Engineer: The target is a CRM domain-containing protein, with this sequence: MLVWLYERCKEIPMALTKKQIKQLRAMANSLKPLFYVGKNDLTESAVNQADETIEKHELIKCAVQDGSGLTAKEAAAELAEQLNAEVVQSIGNRFVLFRRSRRDDVEHIRLVRE

The starting minibinder is: YPNYHFTDNKDELDEFFEYVLQNVAEYVRSGEGLAILDAMSERQRRYFLDFLDDYLGDDDDEDYADVRRYRDEAEDYMRRRGLLQ

Analyst: All structures and binding changes here are computed by a prediction model, not measured.

Engineer: What does Y47→H + F51→V do to binding? Binder Y47 touches target G92 and hydrogen-bonds to N93, while F51 rests against target I91 and G92.

Analyst: It greatly impairs predicted binding, and the model cannot place the binder reliably. The smaller side chains probably cover this patch poorly, though their effects cannot be separated.

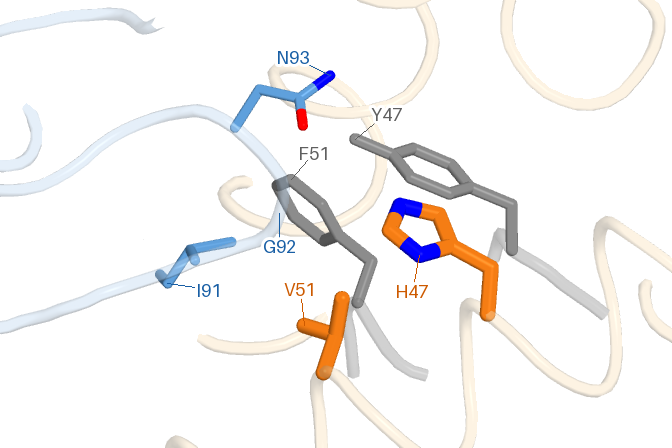
Y47→H + F51→V, with old side chains gray, new ones orange, and target I91, G92 and N93 blue. The close-ups each come from a single predicted structure, whose polar contacts are dashed; the text counts only contacts that most of the models share.

Engineer: Does Y64→G reduce affinity? This loop tyrosine only grazes target K22.

Analyst: No, predicted affinity stays about the same. Glycine makes no lasting contact, suggesting the ring adds little. The start remains the working design.

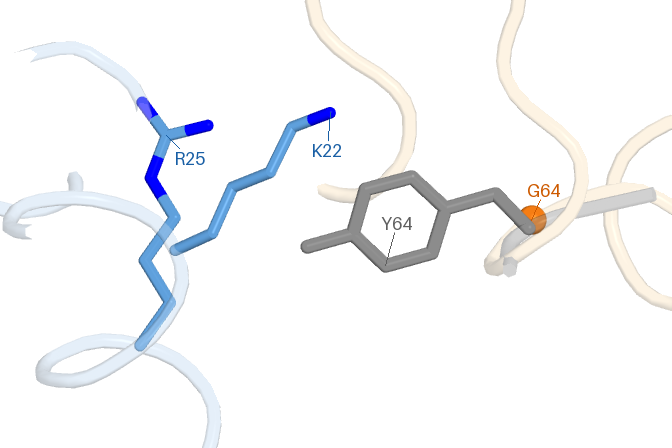
Y64→G near target K22 and R25.

Engineer: Does binding rise after D54→Y? In helix 3, D54 forms a salt bridge with target K73, touches I91 and hydrogen-bonds to the G92 backbone.

Analyst: No, predicted binding falls sharply, with no dependable pose. A bulky, neutral ring probably cannot replace the carboxylate's polar contacts.

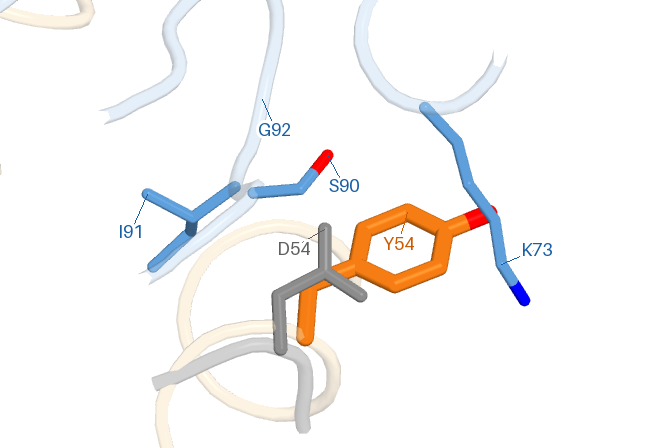
D54→Y near target K73, I91 and G92.

Engineer: Does D11→S + D14→Q tighten or loosen the modelled complex? In helix 1, D11 makes a salt bridge and a backbone hydrogen bond with target R94. D14 touches that arginine and hydrogen-bonds to the target's N93 backbone.

Analyst: It loosens the modelled complex greatly, leaving the binder's placement uncertain. Removing two acids beside an arginine is the likely cause.

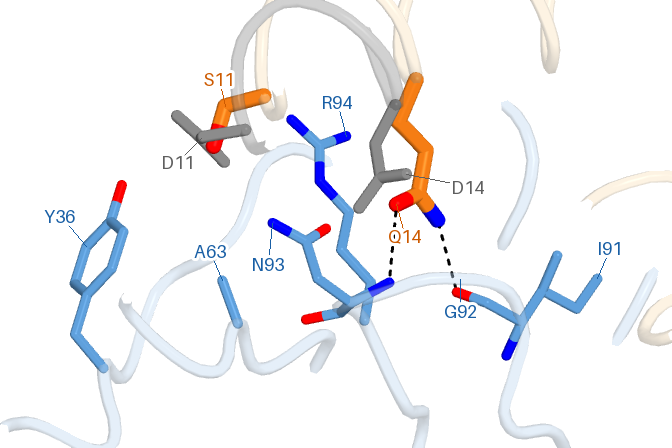
D11→S + D14→Q near target Y36, N93 and R94.

Engineer: Would you expect D11→S alone, changing just one partner of target R94, to help engagement?

Analyst: No, it should hinder engagement. Serine keeps the backbone hydrogen bond but loses the salt bridge. The setback is milder than the pair's, suggesting D14→Q also does harm.

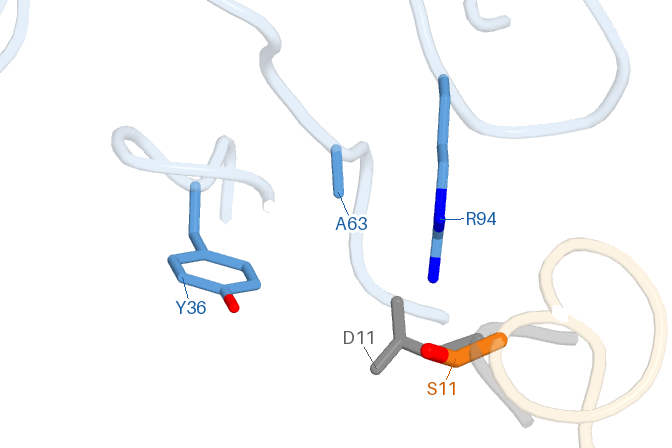
D11→S near target Y36, A63 and R94.

Engineer: Explain what E15→D + F51→Y does. E15, in helix 1, brushes target R94, and F51, in helix 3, lies against target I91 and G92.

Analyst: It enhances predicted binding and becomes the working design. Binder D15 and D14 both gain salt bridges to target R94, while Y51 preserves the ring's packing. The shorter acid may suit the arginine better, but neither substitution is tested alone.

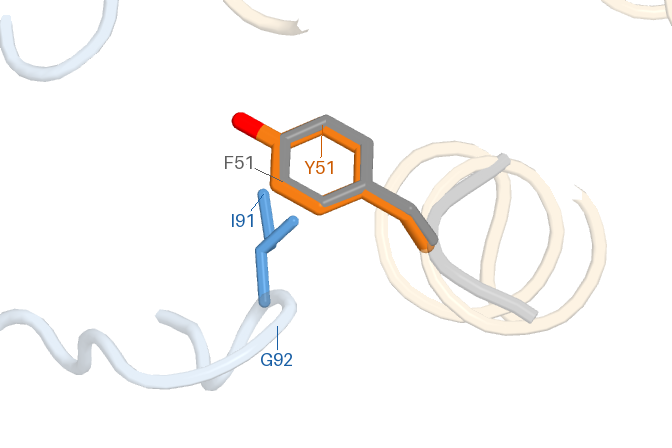
F51→Y against target I91 and G92.

Engineer: Does D14→F + Y47→F reduce affinity? Both original residues hydrogen-bond to the target's N93 backbone. D14 also pairs with target R94, and Y47 touches target G92.

Analyst: Yes, predicted affinity drops. F14 lies against target G92, N93 and R94, but F47 makes no stable contact and binder Y51 leaves G92. Despite new contacts elsewhere, packing apparently cannot replace the lost polar bonds.

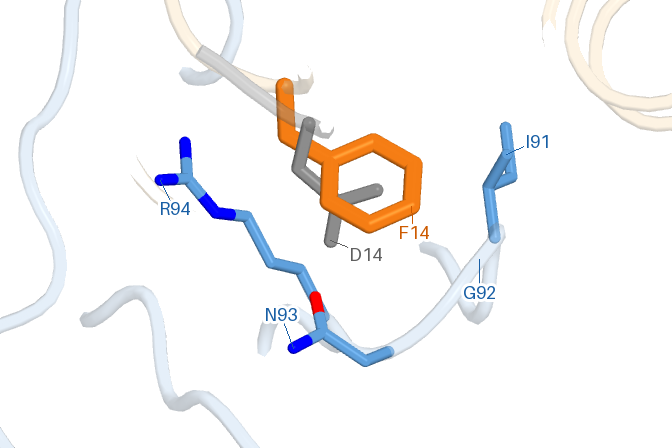
D14→F near target G92, N93 and R94.

Engineer: Does binding rise with D15→L + Y47→I? D15 pairs with target R94, and Y47 meets target G92 and N93.

Analyst: No, it falls steeply in the prediction. L15 still touches R94, but I47 loses its hold, and binder D11 and D14 lose their salt bridges to R94. The acids may work as a cluster, though losing the tyrosine could matter as much.

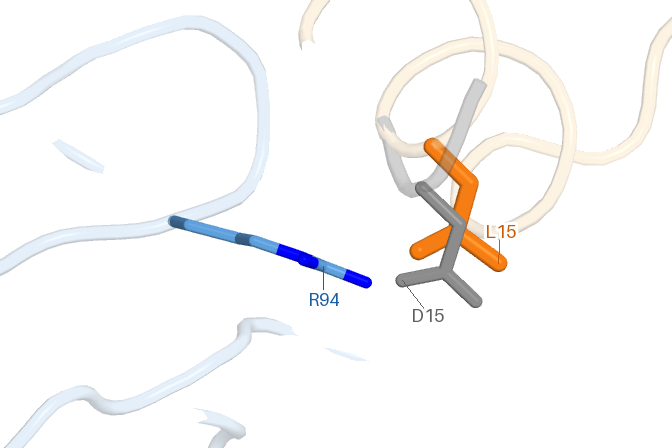
D15→L beside target R94.

Engineer: Does K10→R + D54→K tighten or loosen the complex? K10, in helix 1, touches target N93, while D54 engages target K73, I91 and G92.

Analyst: The modelled complex loosens. R10 gains a salt bridge to target D66, but K54 retains only the I91 contact, and binder D14, Y47 and Y51 each lose an interaction. Repulsion between K54 and target K73 plausibly contributes.

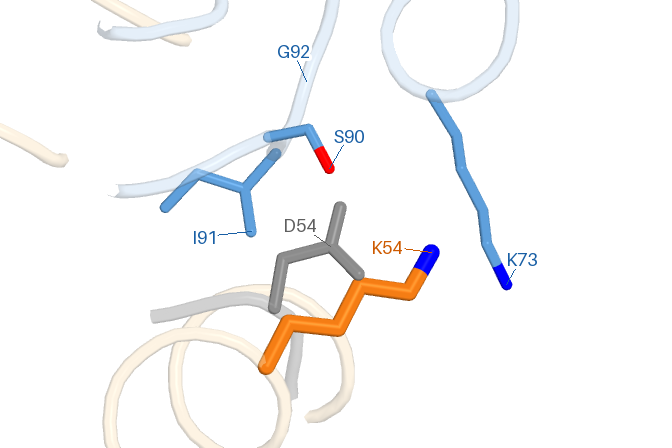
D54→K near target K73, I91 and G92.

Engineer: Should K10→L, replacing that lysine against target N93, help engagement?

Analyst: No, predicted engagement seems unaffected, so the working design keeps K10. Leucine touches target D66 and N93, and binder D11 gains a hydrogen bond to target Y36. Position 10 apparently needs no charge.

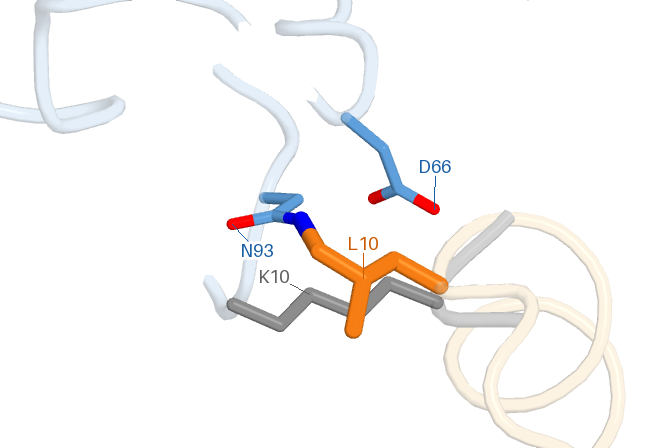
K10→L near target D66 and N93.

Engineer: What does D11→S + D63→E do? D11 pairs with target R94, and loop residue D63 with target K22.

Analyst: It impairs predicted binding. S11 only skims R94, and E63 has no steady partner, although binder D59 now pairs with K22. D11→S is unfavorable alone, so it may explain the decline.

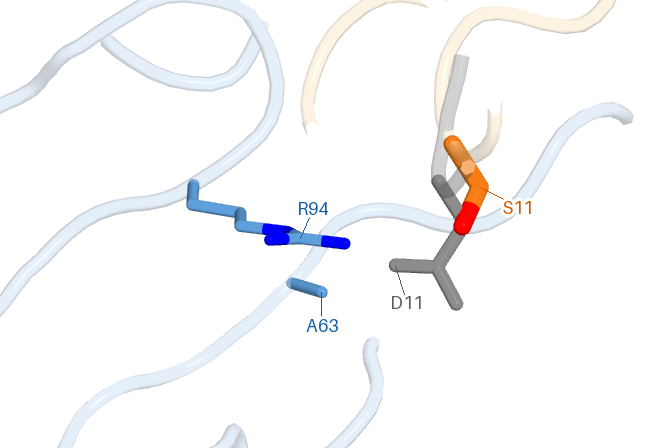
D11→S near target A63 and R94.

Engineer: Does D14→Y reduce affinity? The aspartate holds target R94 and the N93 backbone.

Analyst: Yes, computed affinity declines. Tyrosine rests against target G92, N93 and R94 without those polar bonds. Some contacts appear elsewhere, but binder Y47 loses its hydrogen bond and Y51 its G92 contact. As with phenylalanine, a ring here may crowd its neighbors.

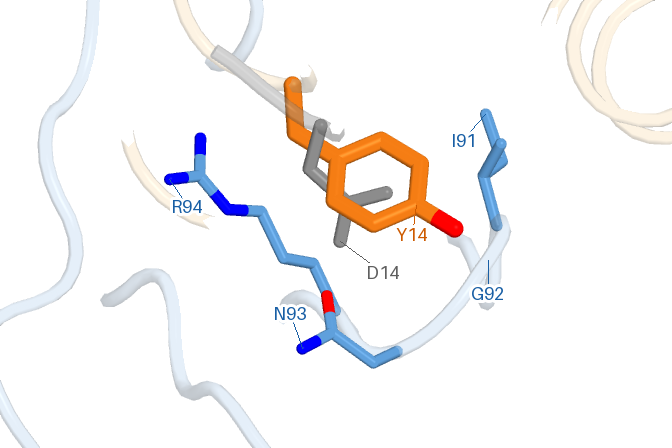
D14→Y near target G92, N93 and R94.

Engineer: Does binding rise after Q22→H + Y51→K? Binder Q22, in helix 1, hydrogen-bonds to the target's N29 backbone, and Y51 covers target I91 and G92.

Analyst: No, predicted binding falls sharply, and no reliable pose emerges. Lysine probably suits that nonpolar patch poorly, though Q22→H may contribute.

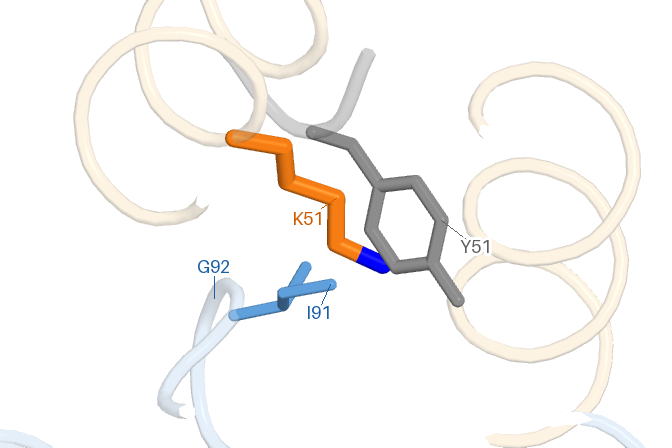
Y51→K near target I91 and G92.

Engineer: Does Y1→P + D50→G tighten or loosen the complex? Neither Y1, at the binder's N-terminus, nor D50, in helix 3, consistently touches the target.

Analyst: It tightens the modelled complex, and both substitutions join the working design. Neither new residue makes steady contact, but binder Y55 gains a backbone hydrogen bond to target R25. The effect seems indirect and cannot be assigned to either substitution.

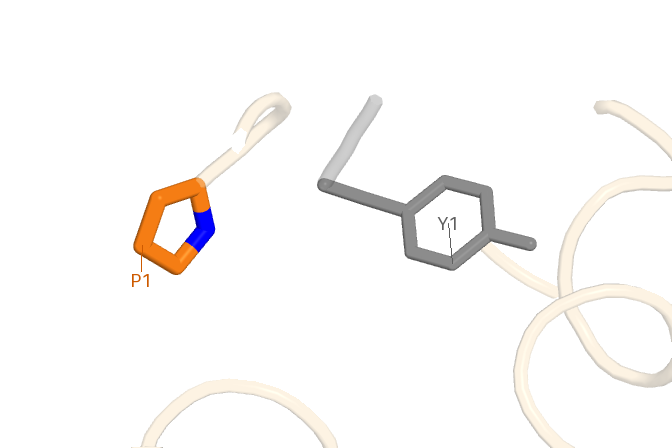
Y1→P, with the old binder laid onto the new pose and no target residue close enough to draw.

Engineer: Would you expect Y19→H to help? This helix 1 tyrosine has no lasting target contact.

Analyst: Yes, it is predicted to help, and it is carried forward. Histidine has no steady partner either, so the contacts do not explain the gain.

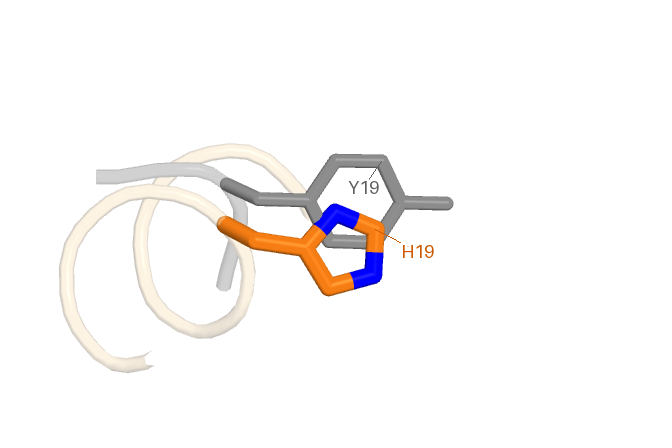
Y19→H, with no target residue close enough to draw.

Engineer: What does Y47→T + Y51→H do? Together these tyrosines cover target I91 and G92, with Y47 bonding to the N93 backbone.

Analyst: It severely impairs predicted binding. H51 keeps the packing, but T47 disengages and binder D54 loses its hydrogen bond to G92, despite added contacts from helix 1. Threonine is probably too short to stand in for tyrosine.

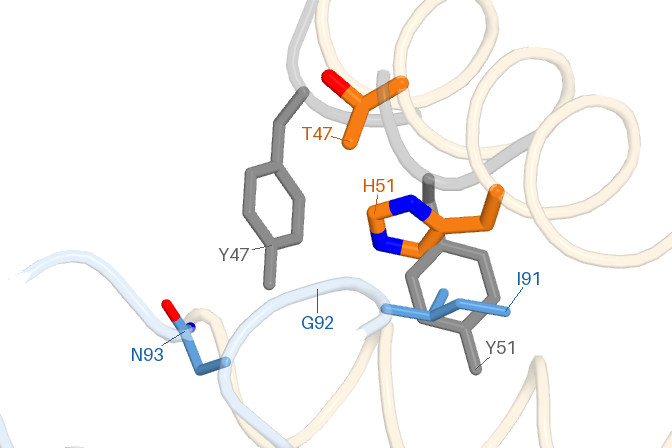
Y47→T + Y51→H near target I91, G92 and N93.

Engineer: Does D15→E + D54→G reduce affinity? D15 pairs with target R94, while D54 holds target K73, I91 and G92.

Analyst: Yes, predicted affinity drops greatly. E15 pairs with target K32 instead, and G54 merely brushes target S90 and I91. Losing both original salt bridges and the G92 hydrogen bond is the likely reason.

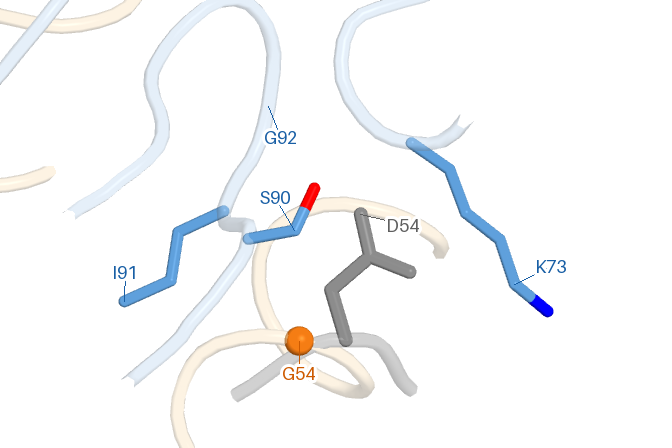
D54→G near target K73, S90, I91 and G92.

Engineer: Which design ranks highest overall?

Analyst: The one carrying Y1→P + E15→D + Y19→H + D50→G + F51→Y. It has a confidently modelled interface and far better predicted binding than the start: PPNYHFTDNKDELDDFFEHVLQNVAEYVRSGEGLAILDAMSERQRRYFLGYLDDYLGDDDDEDYADVRRYRDEAEDYMRRRGLLQ

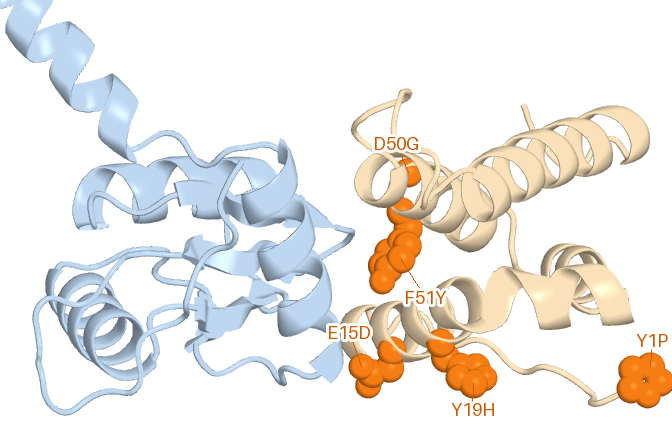
The final complex, with the target pale blue, the binder pale orange and side chains that differ from the start as orange spheres.

Engineer: What does this target want from a binder?

Analyst: The predictions favor two helices gripping the target from I91 to R94. In helix 1, they favor aspartates at 11, 14 and 15 around target R94, with D14 also bonding to the N93 backbone. In helix 3, they favor tyrosine at 47 to reach that same backbone, an aromatic ring at 51 over target I91 and G92, and aspartate at 54 for target K73 and the G92 backbone.

Binder E18 pairs with target K61 and R94, Y55 touches target I91, and D61 and D63 pair with target K22, though none is varied alone. Positions 10 and 64 tolerate the single substitutions tried, while P1 with G50, and H19, seem to help indirectly.

The predictions disfavor removing the acids around target R94, or giving the binder a ring at 14, a smaller side chain at 47, or a neutral or positive residue at 54. Valine and lysine at 51 also look unfavorable, though much of this evidence comes from paired substitutions.